# Redesigning an antibody Fv against a DUF1127 protein

The starting design was an antibody Fv set against a largely helical surface of a DUF1127 domain-containing protein from Paracoccaceae.

Target: MHAAALSGPARSRTTTAANNTNHGLLLRVRAYFAGRRVERRTLEELGMTTNRELADLGLSRYDVPRIAALAGRQAAEKFLSA

Starting design: VH: QVQLQESGPGLVKPSETLSLTCTVSGFSISKGTWHWVRQAPGKGLEWLGVIGKRRTPLYNTPFTSRLTISVDTSKNQFSLKLSSVTAADTAVYYCARLYDNYLDHWGQGTLVTVSS VL: EIVLTQSPDFQSVTPKEKVTITCRASQSIGTNLHWYQQKPDQSPKLLIKHASTLESGIPSRFSGSGSGTDFTLTINSLEAEDAATYYCQQRTGMMWTFGQGTKLEIK

Predicted structure:
Amino acid sequence: MHAAALSGPARSRTTTAANNTNHGLLLRVRAYFAGRRVERRTLEELGMTTNRELADLGLSRYDVPRIAALAGRQAAEKFLSA
Amino acid sequence: QVQLQESGPGLVKPSETLSLTCTVSGFSISKGTWHWVRQAPGKGLEWLGVIGKRRTPLYNTPFTSRLTISVDTSKNQFSLKLSSVTAADTAVYYCARLYDNYLDHWGQGTLVTVSS
Amino acid sequence: EIVLTQSPDFQSVTPKEKVTITCRASQSIGTNLHWYQQKPDQSPKLLIKHASTLESGIPSRFSGSGSGTDFTLTINSLEAEDAATYYCQQRTGMMWTFGQGTKLEIK
Repeated sequence: MHAAALSGPARSRTTTAANNTNHGLLLRVRAYFAGRRVERRTLEELGMTTNRELADLGLSRYDVPRIAALAGRQAAEKFLSA
Repeated sequence: QVQLQESGPGLVKPSETLSLTCTVSGFSISKGTWHWVRQAPGKGLEWLGVIGKRRTPLYNTPFTSRLTISVDTSKNQFSLKLSSVTAADTAVYYCARLYDNYLDHWGQGTLVTVSS
Repeated sequence: EIVLTQSPDFQSVTPKEKVTITCRASQSIGTNLHWYQQKPDQSPKLLIKHASTLESGIPSRFSGSGSGTDFTLTINSLEAEDAATYYCQQRTGMMWTFGQGTKLEIK
């Protein structure tokens, strides 16, 4: 791996079309990580919630992964629509 | 005694943002889970979204890009913002509280008309 | 997504008659089906929870039954004040749906 220090990656020139493509890709990458952050936060918060408290919300422990994933997907979608 | 009251402008112009607030009394907003539901004139109930103790909202799929639900704990309020409205968004808007799998307390509702 | 389909959409009824409203879920929801009554110009009011349990303060002429995909709301002796629109509601995870409503009017 350290042999890669002998030459850097080839430098590519950015054009207007390439800038537009890279901008859209970077936005999608940021949206992905925004969604993952919300999903993980939701998993942590609901993981700290007792089974009794989940039941008061009409949820079981088995619902938690699906809810967290939904929250993450919606956060990513909102990030892209901003 | 838990009470919910919607407030906000009754008239909104197309393409603008509809903004409503629900004021909760008799119960700490930080301890509950709160919903927005709307009803177009002569139509049925349509669920919009929910926000819980953890402040992470969840939205009904058609509204995800336009709808924002938030909480202001200091005022014991939660809010709805719906962007880019059209006449199809004309409705009575209700706030409600979750208990178990159902909504046990509802506000009185507020009519919002989207018109030029 | 779970769709709730009510039947009928509308019914004109005579006082003292028995009225039956149905709600069908597109997938099994166990007994997690709740009924609301909405009178003209009022907010919805919970009638029946978990398919068959009457909410406190609701008259005993109301009853509910069913499980899985097929649910029924029954009014055993209709009174004039029961003229309203009735909605079924379910929840799977955090996704909420209502039936399209059944409007009851007095003949």

Numbering runs sequentially along each chain, not by an antibody scheme. In CDR-H2, heavy-chain R54 rested on target E45, heavy-chain L58 on target L70 and A71, and heavy-chain Y59 on target Q74 and K78, with framework residues alongside. CDR-H3 and CDR-L3 gathered around target D56 to L59, where a helix gives way to a loop.

All structures and outcomes here were computed, not measured. Each round was compared with the best design up to that point, called the template.

## Round 1: heavy-chain R54->K and T56->E, light-chain T92->W

Owing to heavy-chain R54->K and T56->E plus light-chain T92->W, the predicted complex weakened, and the template stayed. The variant could not be placed reliably, so its contacts offered no explanation. Heavy-chain T56 had been near target E45, which might repel a glutamate, but no change was isolated.

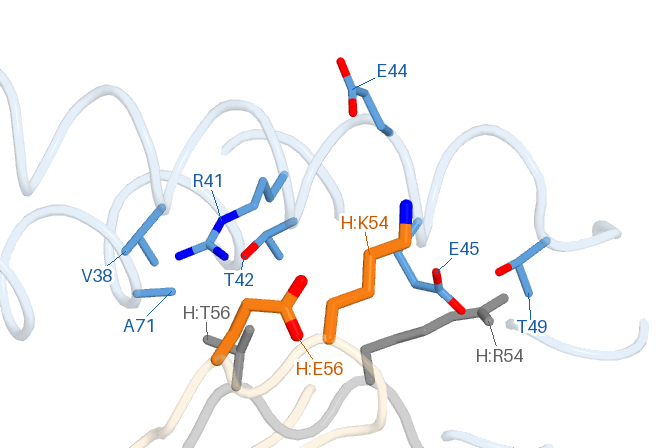
Heavy-chain T56->E and R54->K near target T42 and E45, with old side chains gray, new ones orange and target residues blue. In every panel, a dashed line is a polar contact in that particular model; a bond that most other predictions lack is treated as absent in the text.

## Round 2: light-chain G93->L

Carrying light-chain G93->L, the Fv was predicted to bind more strongly, and it became the template. This CDR-L3 glycine had only grazed target R66, whereas leucine lay against target D63, R66 and I67. It probably covered unused surface, since even charged residues offer carbon atoms for packing.

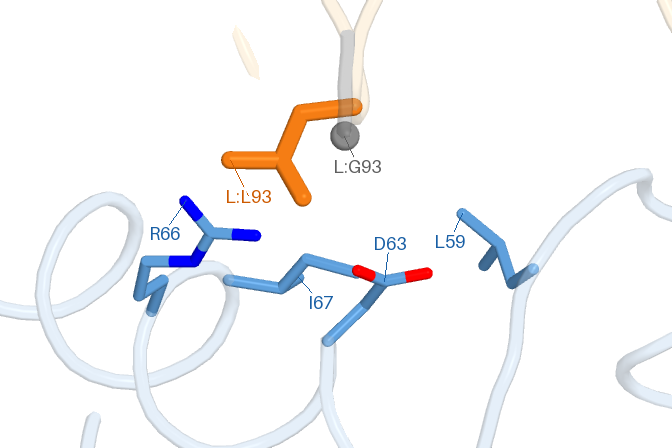
Light-chain G93->L beside target D63, R66 and I67.

## Round 3: heavy-chain D100->K

If I had to sum up heavy-chain D100->K in a word, the prediction was neutral. This CDR-H3 position kept its backbone hydrogen bond to target D56, and lysine added packing and a salt bridge there. Light-chain R91 lost contact with target L59, possibly offsetting the better charge match. The template stayed.

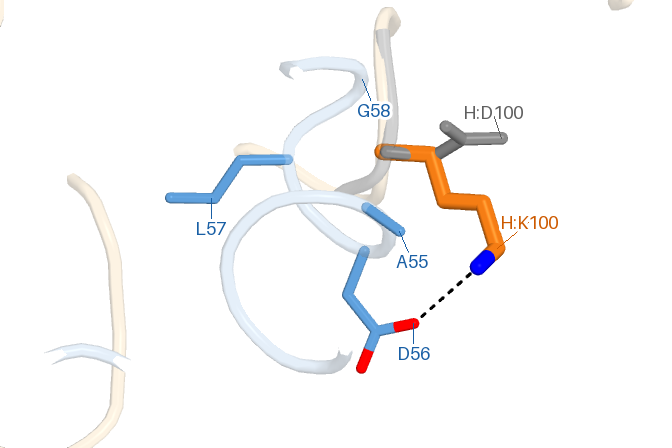
Heavy-chain D100->K beside target D56 and G58.

## Round 4: heavy-chain G52->L

Owing to heavy-chain G52->L, the modelled complex strengthened, and the change was kept. Glycine had made no lasting contact, but leucine reached from CDR-H2 to target E45 and L57. Nearby, heavy-chain R54 gained a backbone hydrogen bond to target E45 and contact with target M48. Filling this space seemed to seat the loop better, despite some lost light-chain packing.

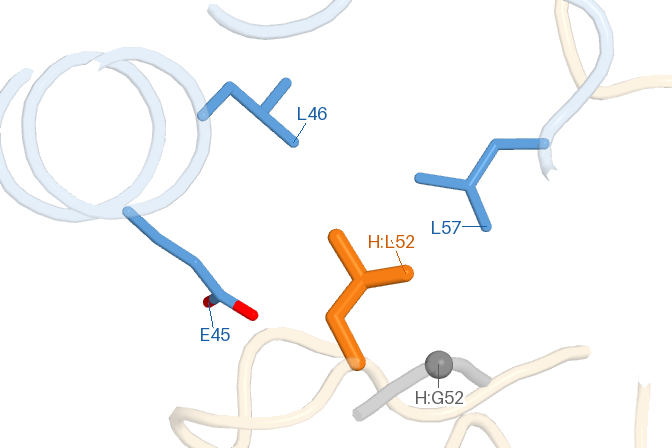
Heavy-chain G52->L among target E45, L46 and L57.

## Round 5: heavy-chain R54->K

Carrying heavy-chain R54->K alone, the Fv was expected to bind much like the template, so arginine stayed. Lysine preserved the packing and backbone hydrogen bond at target E45 but lost target M48, while heavy-chain T56 let go of target T42 and E45. The backbone bond may have mattered more than the choice of basic side chain.

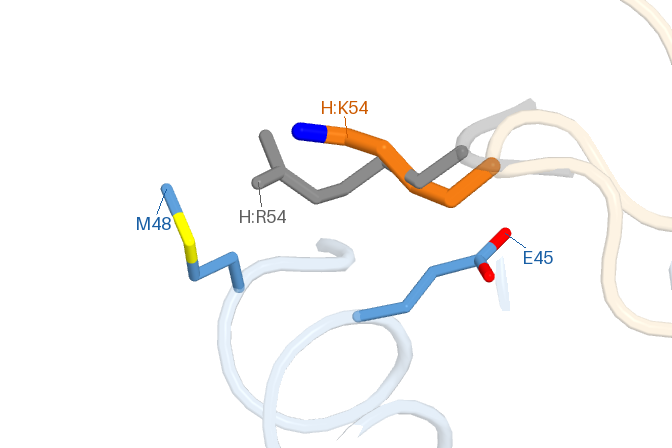
Heavy-chain R54->K beside target E45 and M48.

## Round 6: heavy-chain R55->D and L98->E, light-chain L93->I

My word for heavy-chain R55->D and L98->E with light-chain L93->I would be worse, going by the prediction. None was kept. The isoleucine still met target D63, but the glutamate in CDR-H3 gave up leucine's packing against target L57. The aspartate found no stable partner, and CDR-H2 lost contacts with target E45 and M48. Adding acids near a hydrophobic residue and an acidic surface was a plausible cause, though the blame could not be divided.

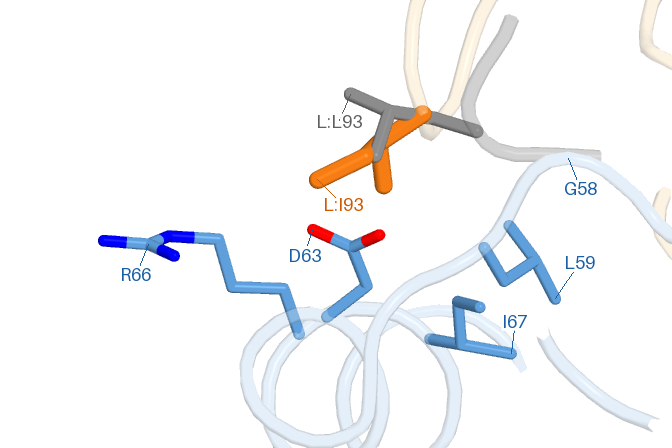
Light-chain L93->I beside target D63 and R66.

## Round 7: heavy-chain T56->S

Owing to heavy-chain T56->S, the computed complex grew stronger and became the template. Serine retained threonine's contact with target T42 and hydrogen bond to target E45, and added a backbone bond to that glutamate. Removing a methyl group may have let CDR-H2 settle closer. Elsewhere, light-chain M95 regained target L70, while heavy-chain T33 eased off target L57.

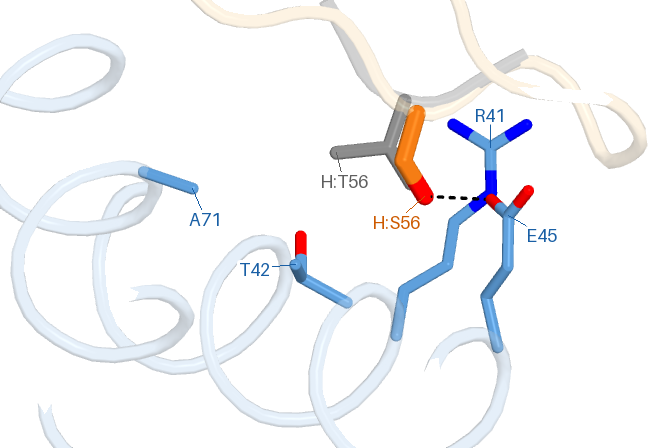
Heavy-chain T56->S beside target T42 and E45.

## Round 8: heavy-chain R55->G

Carrying heavy-chain R55->G, the Fv was probably no different in predicted strength, and the template stayed. Both residues only brushed target E45, so the long side chain apparently contributed little. Heavy-chain T33 recovered its contact with target L57 without evident benefit.

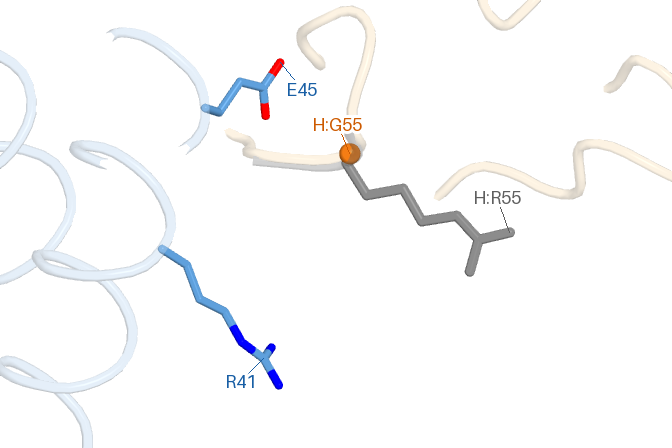
Heavy-chain R55->G near target R41 and E45.

## Round 9: light-chain T92->I

In a word, light-chain T92->I was predicted to be neutral, and it was not kept. Threonine had no regular partner, and isoleucine merely skimmed target G58. Heavy-chain S56 gained a hydrogen bond to target T42 but lost its backbone bond to target E45, and some packing disappeared elsewhere. The added hydrophobic surface seemed to have little to rest on.

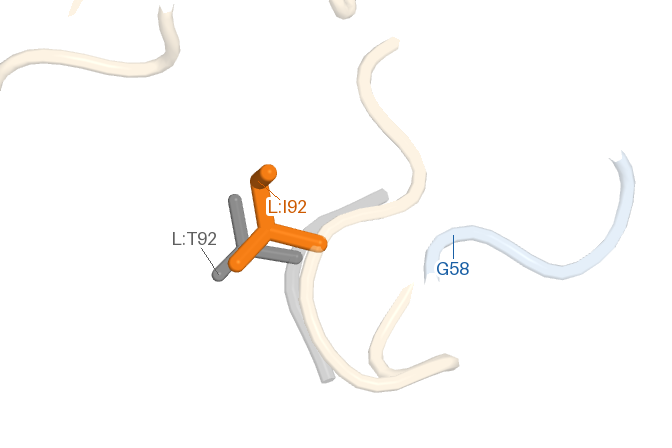
Light-chain T92->I near target G58.

## Round 10: heavy-chain T33->V and R55->G, light-chain M95->Q

Owing to heavy-chain T33->V and R55->G plus light-chain M95->Q, the predicted complex strengthened, and all three entered the template. The valine in CDR-H1 and the glycine remained at the fringes of target L57 and E45, respectively. Glutamine lay more loosely against target L70 than methionine had. Heavy-chain T64 gained a hydrogen bond to target Q74, while heavy-chain L58 lost target L70. These contacts did not clearly explain the gain, and the glycine alone had been neutral.

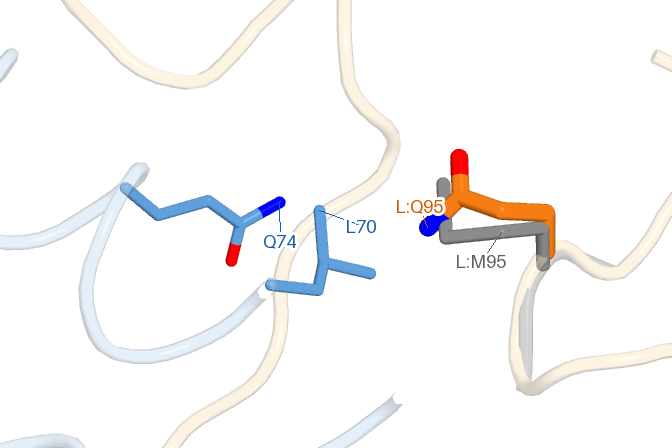
Light-chain M95->Q near target L70 and Q74.

## Round 11: light-chain R91->G

Carrying light-chain R91->G, the Fv was modelled as a stronger binder and became the template. Arginine had been hydrogen-bonded to the backbone of target D56, whereas glycine scarcely reached target G58. However, light-chain L93 gained packing with target L59, and heavy-chain L58 traded target I67 for L70 and Q74. Removing bulk perhaps let the Fv sit better overall, even though framework hydrogen bonds to target Q74 and K78 were lost.

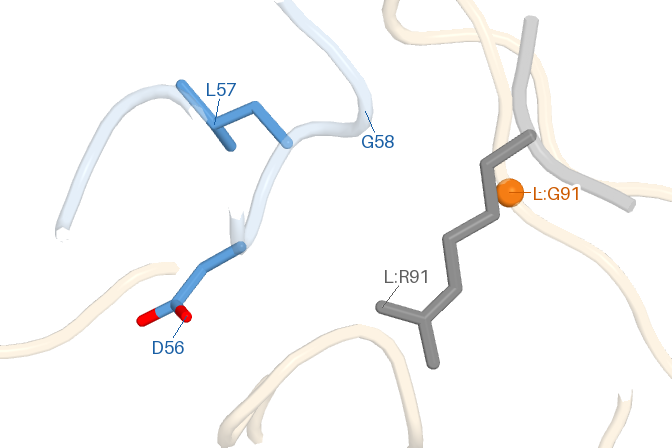
Light-chain R91->G beside target D56, L57 and G58.

## Round 12: heavy-chain L52->D

If I had to sum up heavy-chain L52->D, the computed verdict was worse, so leucine stayed. It had nestled among target E45, L46 and L57, while aspartate put a negative charge beside that glutamate. Heavy-chain K53 and R54 also lost their backbone hydrogen bonds to target E45. Repulsion and lost packing likely unsettled the loop together.

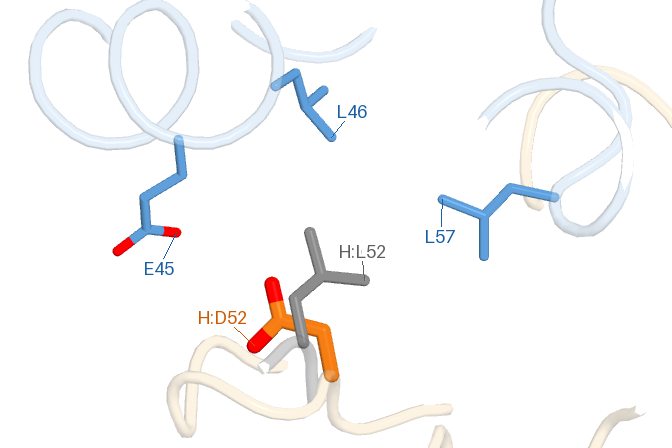
Heavy-chain L52->D among target E45, L46 and L57.

## Round 13: heavy-chain L98->I

With heavy-chain L98->I, the predicted complex held as before, and so did the template. Leucine by now leaned on target D56, which isoleucine touched only lightly. That exact fit appeared dispensable, at least with another hydrophobic residue in place.

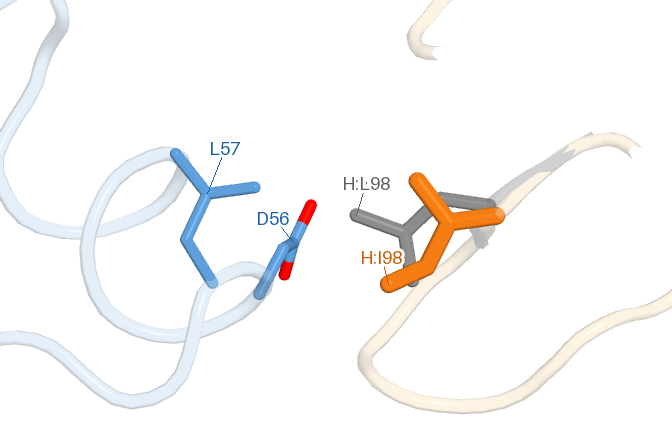
Heavy-chain L98->I near target D56 and L57.

## Round 14: heavy-chain Y59->H

Carrying heavy-chain Y59->H, the Fv was expected to bind about as well as the template, which kept tyrosine. Histidine preserved the backbone hydrogen bond to target Q74 and replaced packing against target Q74 and K78 with another hydrogen bond to that glutamine. With neighboring contacts both gained and lost, it looked like an even trade.

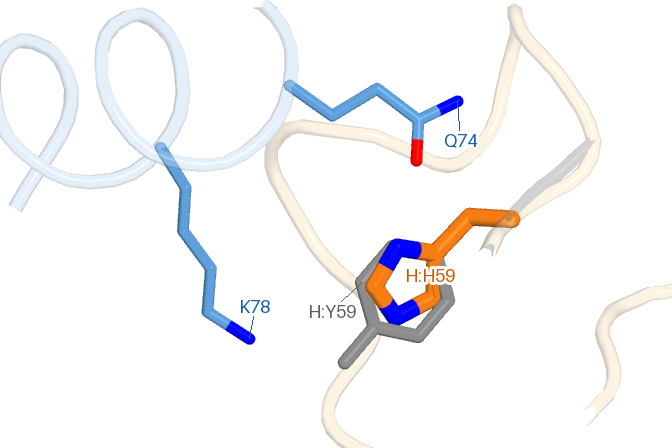
Heavy-chain Y59->H beside target Q74 and K78.

## Round 15: light-chain L93->Q

My one-word reading of light-chain L93->Q was neutral, as modelled, and leucine remained. Glutamine kept the backbone hydrogen bond with target G58 and exchanged leucine's packing for hydrogen bonds to target D63 and R66. This partly charged patch seemed to accept either chemistry from a side chain long enough to reach it.

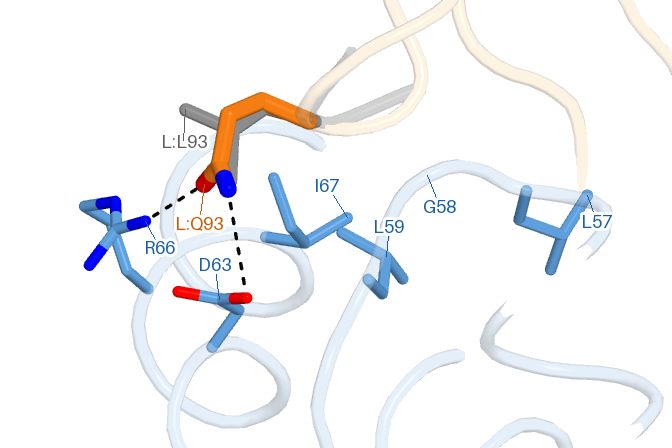
Light-chain L93->Q among target G58, L59, D63 and R66.

## Round 16: heavy-chain K53->N and P57->D, light-chain T92->K

With heavy-chain K53->N and P57->D plus light-chain T92->K, the computed complex stayed about as strong, and none was adopted. Asparagine lost lysine's salt bridge to target E53 but retained the backbone hydrogen bond to target E45. The other changed positions remained peripheral, and heavy-chain L52 lost target L46. The salt bridge appeared optional, unless the accompanying changes compensated.

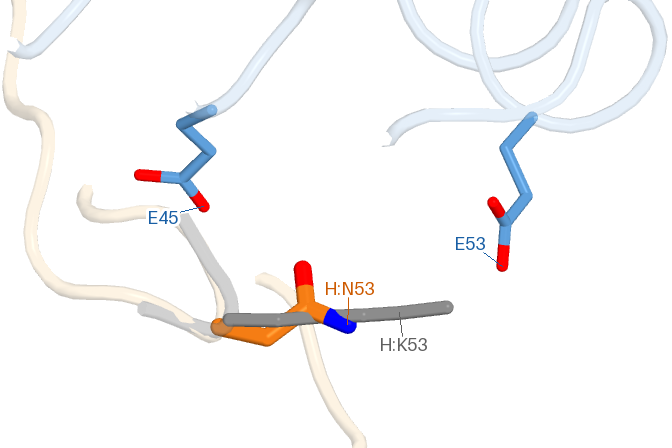
Heavy-chain K53->N near target E45 and E53.

## Round 17: heavy-chain G55->R, S56->V and D100->T

Carrying heavy-chain G55->R, S56->V and D100->T, the Fv was predicted to bind more weakly, and the template stayed. Arginine gained a backbone hydrogen bond to target R41, and threonine replaced a like-charge encounter with packing at target D56. Valine lay against target R41 and T42 but lost serine's hydrogen bonds to target E45. That loss was my main suspect, although valine was never tested alone.

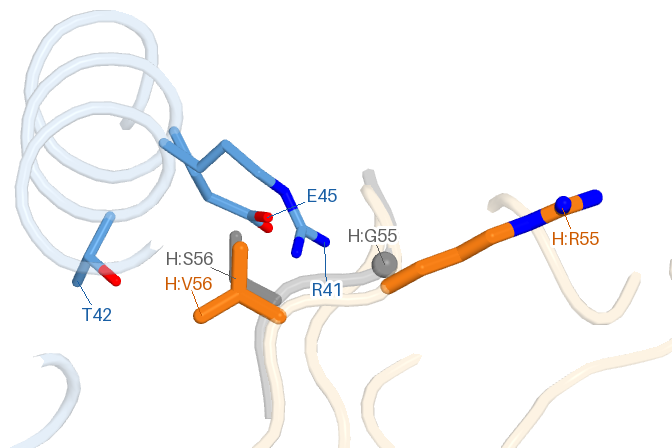
Heavy-chain S56->V and G55->R beside target R41, T42 and E45.

## The final design and what the target wants

The best design came from round 11: VH: QVQLQESGPGLVKPSETLSLTCTVSGFSISKGVWHWVRQAPGKGLEWLGVILKRGSPLYNTPFTSRLTISVDTSKNQFSLKLSSVTAADTAVYYCARLYDNYLDHWGQGTLVTVSS VL: EIVLTQSPDFQSVTPKEKVTITCRASQSIGTNLHWYQQKPDQSPKLLIKHASTLESGIPSRFSGSGSGTDFTLTINSLEAEDAATYYCQQGTLMQWTFGQGTKLEIK

It carried heavy-chain T33->V, G52->L, R55->G and T56->S, and light-chain R91->G, G93->L and M95->Q. Its interface was confidently modelled and predicted to be far better than the starting one.

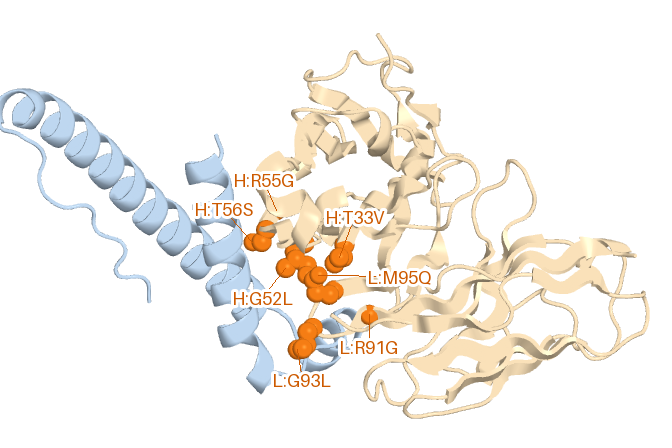
The final complex, with the target pale blue, the binder pale orange and side chains that differ from the start as orange spheres.

The predictions favored a CDR-H2 fitted closely around target E45. That meant hydrophobic leucine at heavy-chain 52, backbone hydrogen bonds from heavy-chain 53 and 54, and a small hydroxyl side chain at heavy-chain 56, where serine beat threonine. Heavy-chain L58, Y59 and the nearby framework covered target L70 to K78, with histidine an acceptable substitute for the tyrosine.

Around the target's loop, they favored glycine over arginine at light-chain 91, and leucine or glutamine at light-chain 93 to reach target D63 and R66. Light-chain M94 and W96 supplied hydrophobic cover for target L57, and heavy-chain N101 hydrogen-bonded to target D56, though these positions were never varied.

The clearest thing to avoid was an acid at heavy-chain 52. Acids at heavy-chain 55, 56 and 98, and valine at 56, were suspect only as parts of combined changes. Overall, the predictions favored close fit and backbone hydrogen bonding, while gaining or losing a salt bridge made little difference.